# Mutating a minibinder against a PPC domain-containing protein

The target is a PPC domain-containing protein from Desulfobacterales, or possibly one domain of it: MNQMRTQALASKSGRKIIGRILPGTDLIGGIEKICQDNHLVYGTIVAAIGSLSKGEFVYALPDKSAKMGVKYSDPTTVEGPLELLACQGTIGLSVEGDLSIHLHGLMSGPDMKVYGCHFLENANPVLITVEILIHEHEGVSMVREQDIETGFPLFKFYEALK

The starting design is a 65-residue minibinder: SEEEEELESELSYAKFVLIVAIEFFAQLVERGGSPEQVLAALESVKRSIDKLGEARDELEEFRRR

Predicted structure:
């Protein structure tokens, strides 16, 4: 018998951060800089739109030997110019005490092909601009932990005290 | 200078992140987190302290130049 299984919390709305990541700055590195400058640790990247000079990412592949039947691909590199059409993610802490960003998106190239992906760090420099909206969460902690059931590092959500 | 201002910003953020890590640790203790969860949160606090030290050392090294 299958049961529906979810884990969710209501957070309080914090700030809405709008910004730009400038030419040559890495996509994830730029988000980290915005977080640093605004003292933001827990948030959702609601949208990002712009262009990249290069895209480098992974995606899920079938893998019958893996616990969940999938593994990440080797990195895939696509040369720009690329339109960043959709981009969203989660911002929180790792168990290592670092800011951790889980970022997915869709890009298109001059060939009109669409590339969809789990973005890698230090690998996706902005070409012209990336305009971004981040929503801050209050009243919760968001921590990326190794998940025993799946074998992947996943975010867990905790209520803040009082 | 721009470099010094960035190093000062990094130090300020390292302090902020440490405070957040301490708050999370306190949450787990208060809500009865498992010994494994509590210990993991304590390790995160320790690593945040190390990163604070690194940021401070980096700023001090720059200022000695």
């Amino acid at each position: 018998m299958n049961q529906m299984r979810t884990q969710a919390l209501a957070s309080k709305s914090g700030r809405k951060i709008i910004g730009r990541i400038l030419p040559g700055t890495d996509l994830i590195g730029g988000i980290e800089k915005i977080c640093q400058d605004n003292h933001l640790v827990y948030g959702t990247i609601v949208a990002a739109i712009g262009s990249l000079s290069k895209g480098e990412f992974v995606y899920a592949l079938p893998d019958k030997s893996a616990k969940m039947g999938v593994k990440y691909s080797d990195p895939t590199t696509v040369e720009g110019p690329l339109e960043l059409l959709a981009c969203q993610g989660t911002i929180g802490l790792s168990v290592e005490g670092d800011l951790s960003i889980h970022l997915h998106g869709l890009m298109s190239g001059p060939d009109m092909k669409v590339y969809g992906c789990h973005f890698l760090e230090n690998a996706n420099p902005v070409l012209i601009t990336v305009e971004i909206l981040i929503h801050e969460h209050e009243g919760v902690s968001m921590v990326r932990e190794q998940d025993i059931e799946t074998g992947f590092p996943l975010f867990k959500f905790y209520e803040a005290l009082k | 200078s721009e470099e010094e201002e960035e190093l000062e910003s990094e130090l300020s953020y390292a302090k902020f992140v440490l405070i957040v890590a301490i708050e999370f640790f306190a949450q787990l203790v208060e809500r009865g987190g498992s010994p494994e969860q509590v210990l993991a949160a304590l390790e995160s606090v320790k690593r945040s302290i190390d990163k604070l030290g690194e940021a401070r050392d980096e700023l001090e090294e720059f200022r000695r130049r």

Every structure and binding effect described here is computed, not measured.

## The site

Binder helix 1 runs from a target helix (K33 to D37), across a loop (H39 to Y42), to the strand residues S141, V143 and Y158 and the target's tail. Binder helix 2 lies by the target's L93 to L99 segment, which includes the acidic E96 and D98. Each step mutates the working design, meaning the best so far, and is compared with it.

## Step 1: F24M

Binder F24, in helix 1, rests against target S141, V143 and Y158. F24M is predicted to reduce affinity, so F24 stays. The variant has no reliable modelled placement, but flexible methionine may cover this patch less well than a flat ring.

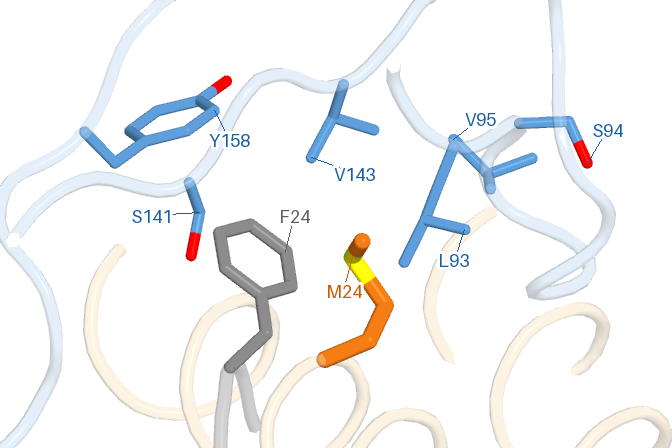
F24M near target S141, V143 and Y158, with the old side chain gray, the new one orange and target residues blue. Each close-up shows one of several predicted models, with close polar atoms joined by dashes; the text follows the consensus of the predictions, so the two can differ.

## Step 2: E10T and V20I

In helix 1, binder E10 grazes target Q36, while V20 sits against target V41 and Y42. The variant's predicted affinity sinks below the working design's, and both mutations are dropped. Its position on the target is uncertain. Isoleucine might crowd the loop, or threonine might weaken the helix.

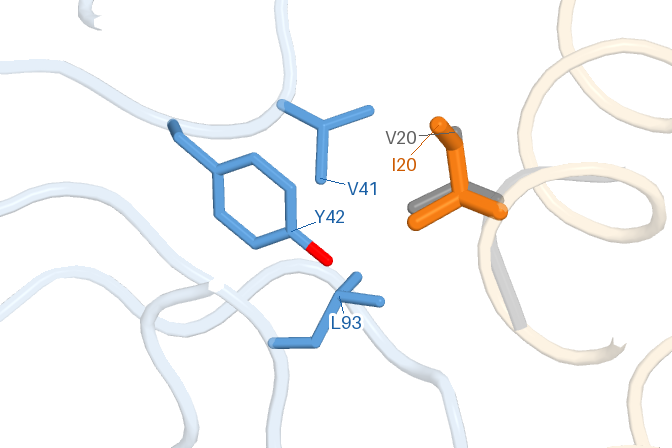
V20I beside target V41, Y42 and L93.

## Step 3: Y13F

Binder Y13, in helix 1, contacts target C35, Q36, H39 and V41 and hydrogen-bonds to the L40 backbone. On this prediction, Y13F would make binding stronger, and it is kept. The ring now meets target Q36, H39, V41 and L99, while binder E6 moves near the like-charged target D37. Perhaps burying the hydroxyl costs more than its hydrogen bond repays.

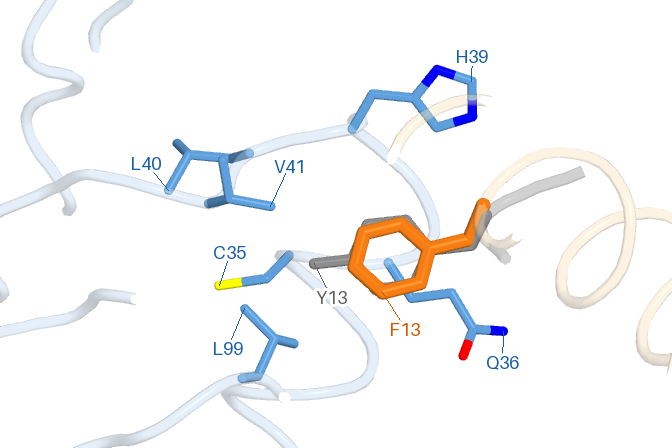
Y13F among target C35, Q36, H39, L40, V41 and L99.

## Step 4: Q27K

Binder Q27, in helix 1, lies along target E159, A160 and L161, bonding to the A160 backbone. After Q27K, the binder is expected to show a large loss in affinity, so Q27 stays. No dependable complex emerges. Lysine's charge may be poorly accommodated against the tail, despite the nearby glutamate.

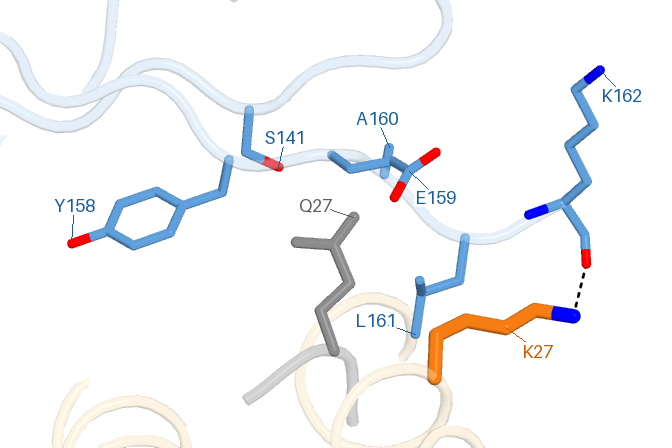
Q27K near target E159, A160, L161 and K162.

## Step 5: Q27A and A40Q

Binder Q27 still lies along the target's tail, and A40, in helix 2, makes no lasting contact. The double mutant is a stronger predicted binder and becomes the working design. A27 touches only target L161, while Q40 reaches target V95. That added reach may outweigh a lost hydrogen bond, though either mutation could be responsible.

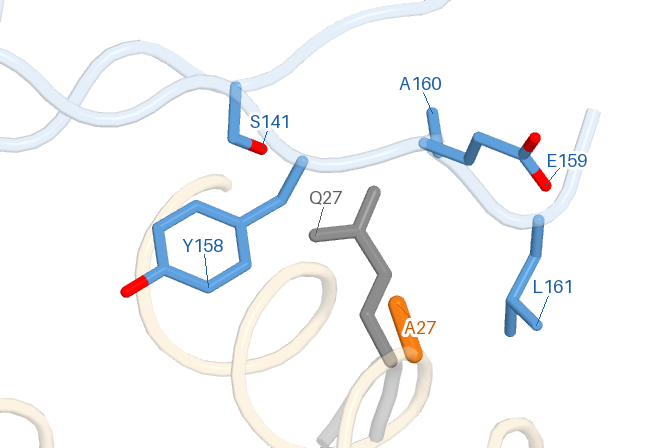
Q27A near target E159, A160 and L161.

## Step 6: R31Q

Binder R31, late in helix 1, forms a salt bridge with target E159 and bonds to the A160 backbone. R31Q likely leaves predicted binding neither tighter nor looser, and R31 stays. Glutamine bonds to the target E159 backbone, and binder A26 meets target L161, possibly offsetting the lost charge pair.

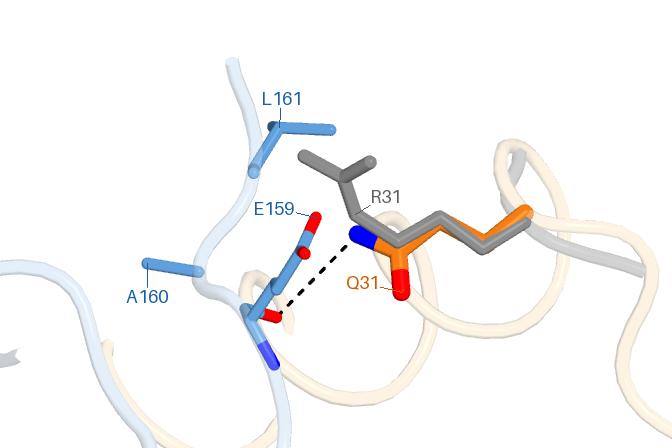
R31Q beside target E159, A160 and L161.

## Step 7: F16Y and A21N

In helix 1, binder F16 leans on target H39 and V41, while A21 has no consistent partner. The pair is predicted to enhance affinity and is carried forward. Y16 keeps the ring contacts and adds a hydrogen bond to the target H39 backbone. Binder N21 and S44 both bond to the target G97 backbone. These bonds plausibly explain the gain, but neither mutation is isolated.

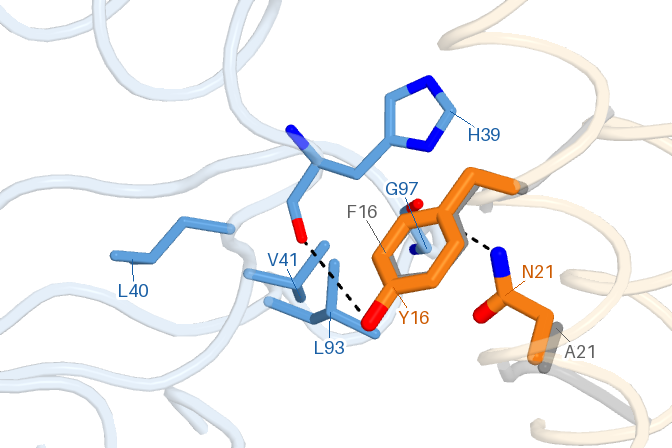
F16Y and A21N with target H39, V41 and G97.

## Step 8: E10L and F24V

Binder E10 only brushes target Q36, whereas F24 covers target S141, V143 and Y158. The variant's computed affinity falls far below the working design's, and it is discarded. No clear binding arrangement is found. Valine is probably too short to replace the ring, although E10L may contribute.

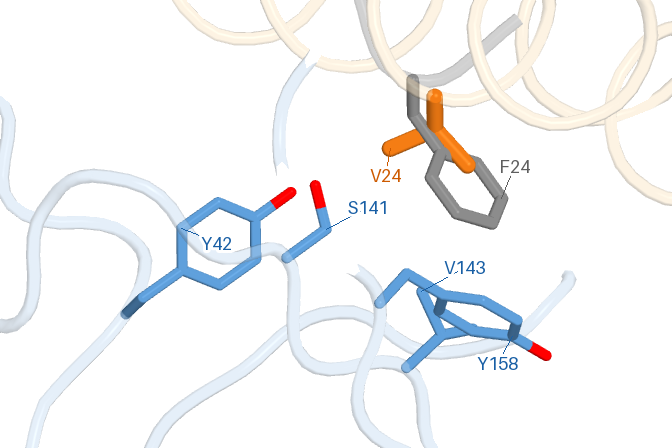
F24V near target Y42, S141, V143 and Y158.

## Step 9: Y16S and E30A

Binder Y16 engages target H39 and V41, and E30, late in helix 1, rests on target L161. On this prediction, the pair would make binding much weaker, so neither is kept. The binder cannot be placed with confidence. Serine presumably leaves bare the loop surface that the ring covers.

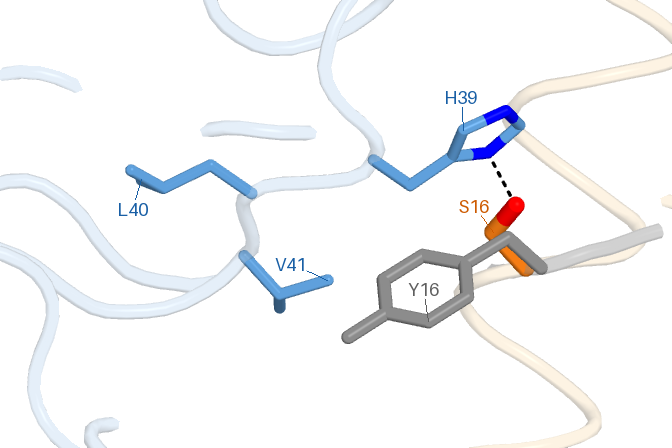
Y16S beside target H39, L40 and V41.

## Step 10: Y16M and E23K

Binder Y16 holds the same loop, while E23, also in helix 1, forms a salt bridge with target K162. After both mutations, the binder shows a large predicted loss in affinity, and they are dropped. M16 still contacts target H39 and V41 but lacks the hydrogen bond, and K23 merely grazes target L161. Binder F13, R31 and S44 also lose contacts. Both the missing ring and the charge reversal may unsettle the interface.

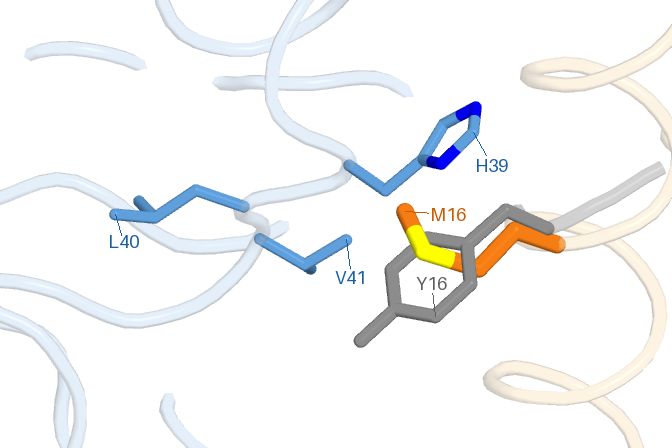
Y16M beside target H39, L40 and V41.

## Step 11: S9N

Binder S9, early in helix 1, hydrogen-bonds to target Q36 and D37. As a variant of the working design, S9N is a weaker predicted binder, so S9 stays. Asparagine retains only the D37 bond, suggesting that the shorter serine fits this spacing better.

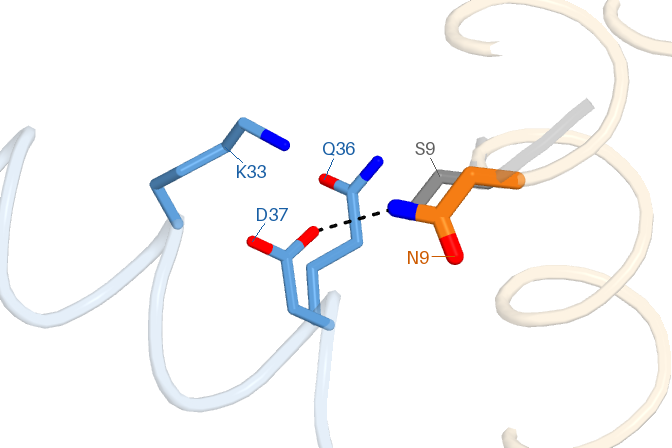
S9N near target K33, Q36 and D37.

## Step 12: F24Y and Q40E

Binder F24 sits on target S141, V143 and Y158, while Q40 touches target V95 and bonds to its backbone. The pair is expected to make a looser binder and is not kept. Y24 trades the S141 contact for a hydrogen bond to target E145, and E40 scarcely reaches V95. Binder V20 gains target L93, but R47 loses a salt bridge with target D98. Glutamate may be the problem, since it cannot donate a hydrogen bond and faces an acidic segment.

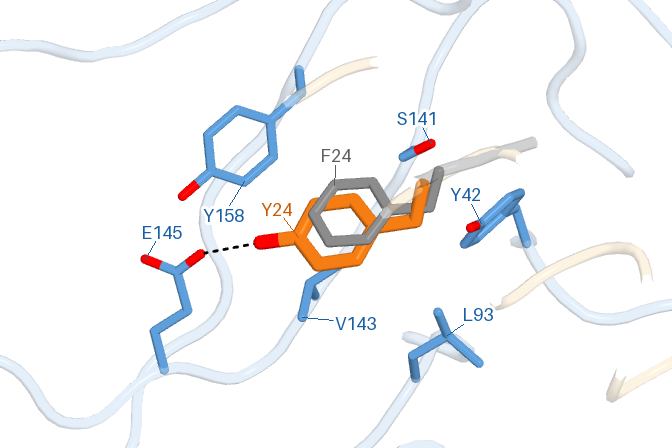
F24Y among target S141, V143, E145 and Y158.

## Step 13: S48Q

Binder S48, in helix 2, has no stable contact with the target. S48Q is predicted to enhance affinity and joins the working design. Glutamine lies against target G97 and hydrogen-bonds to D98 and the backbones of E96 and G97, while binder S44 loses its G97 bond. The longer side chain apparently spans a gap that serine cannot.

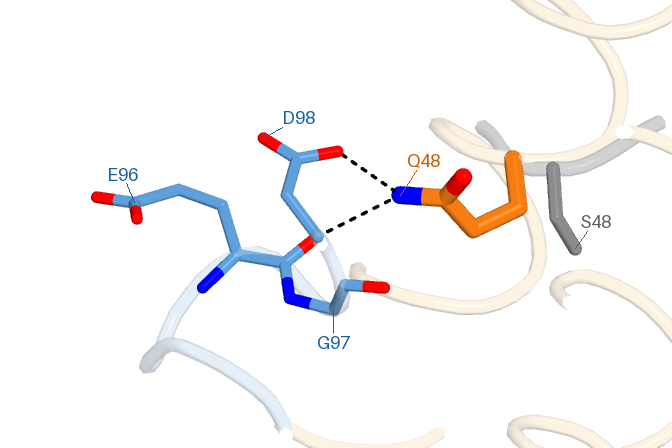
S48Q beside target E96, G97 and D98.

## Step 14: R31W

Binder R31 pairs with target E159 and bonds to the A160 backbone. The R31W variant's predicted affinity stays about level, and R31 remains. Tryptophan gives up the salt bridge but keeps the E159 packing and backbone bond, while binder A27 gains target A160. As with glutamine, the charge seems dispensable.

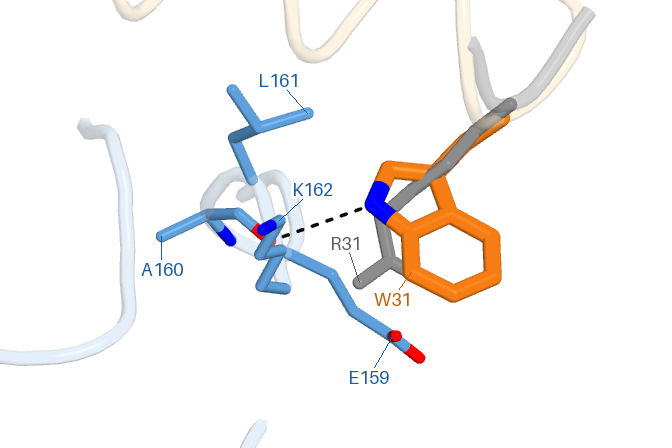
R31W near target E159, A160 and L161.

## Step 15: I22T and Q37K

Binder I22, in helix 1, makes no regular target contact, while Q37, in helix 2, hydrogen-bonds to target Y158. On this prediction, the pair would make binding little different, and it is set aside. T22 remains unengaged. K37 keeps the Y158 bond and forms a salt bridge with target E145 but approaches target K156, so attraction and repulsion may cancel.

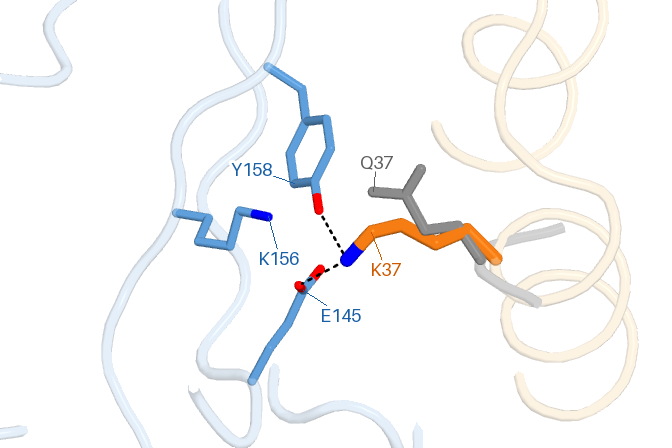
Q37K among target E145, K156 and Y158.

## Step 16: E30A

Binder E30 rests on target L161. After E30A alone, the binder shows roughly equal computed affinity, and E30 stays. Alanine hardly reaches L161, so that contact seems minor. This points to Y16S as the main cause in step 9, although the working design has since changed.

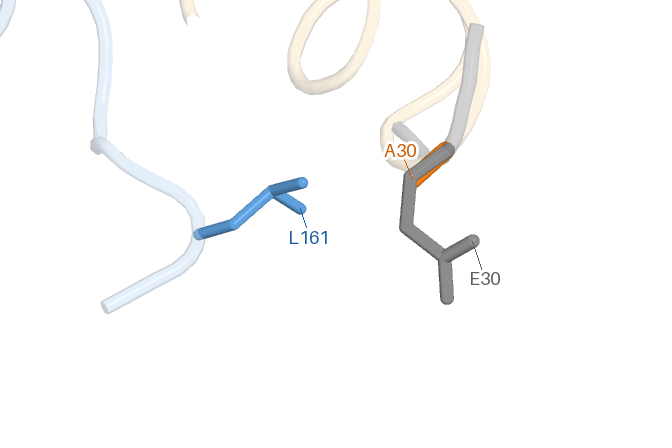
E30A beside target L161.

## Step 17: N21S and Q40E

Binder N21 and Q40 hydrogen-bond to the backbones of target G97 and V95, respectively. The double mutant is modelled as a weaker binder and is dropped. S21 disengages, and E40 touches V95 without bonding. Binder F13 also loses target C35, and Q48 loses its bond to target D98. The missing amide donors are a likely cause, in unknown shares.

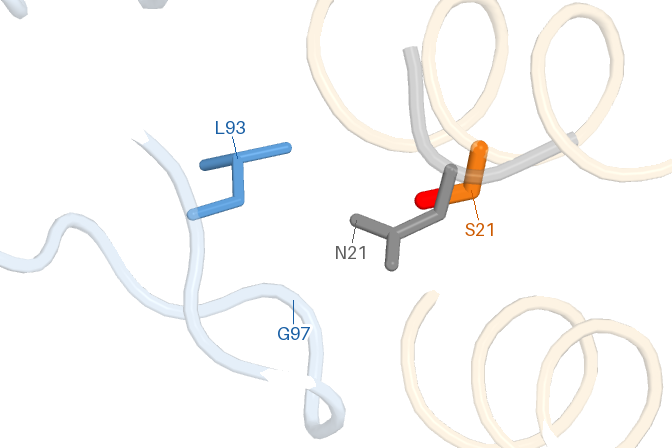
N21S near target L93 and G97.

## Step 18: F24Y

Binder F24 still covers target S141, V143 and Y158. F24Y alone is expected to make the binder neither tighter nor looser, so F24 stays. The ring keeps V143 and Y158, and a bond to target E145 may compensate for losing S141. This suggests that Q40E drives the loss in step 12, though that step precedes S48Q.

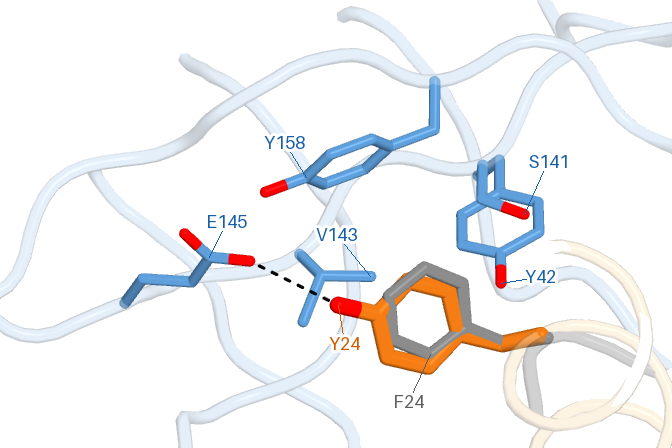
F24Y with target Y42, S141, V143, E145 and Y158.

## The resulting design

The best design comes from step 13 and is predicted to bind far better than the start. It carries Y13F, F16Y, A21N, Q27A, A40Q and S48Q: SEEEEELESELSFAKYVLIVNIEFFAALVERGGSPEQVLQALESVKRQIDKLGEARDELEEFRRR

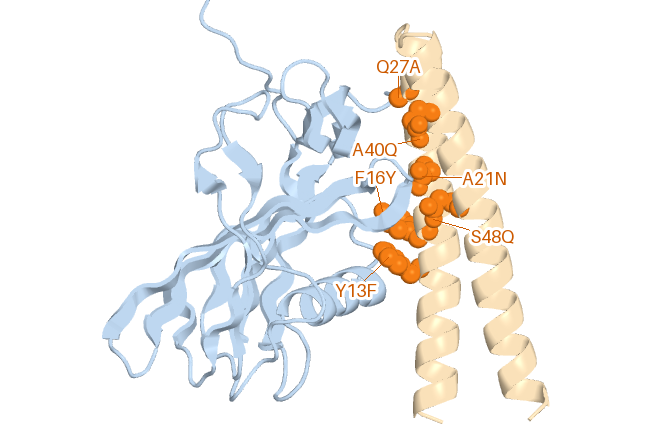
The final complex, with the target pale blue, the binder pale orange and side chains that differ from the start as orange spheres.

## What this target wants

The predictions favor aromatic rings along binder helix 1: phenylalanine at 13 and tyrosine at 16 against target H39 and V41, and either ring at 24 against target V143 and Y158. They also favor serine at 9, and amides that reach the target's V95 to G97 backbone. Binder Q48 is supported on its own, while N21 and Q40 are supported only by paired mutations. Binder positions 30 and 31 tolerate the changes tried, and alanine suffices at 27.

The predictions disfavor asparagine at binder position 9, methionine at 24 and especially lysine at 27. Paired mutations also caution, less directly, against valine at 24, losing the ring at 16, enlarging V20, reversing the charge of E23 and placing glutamate at 40.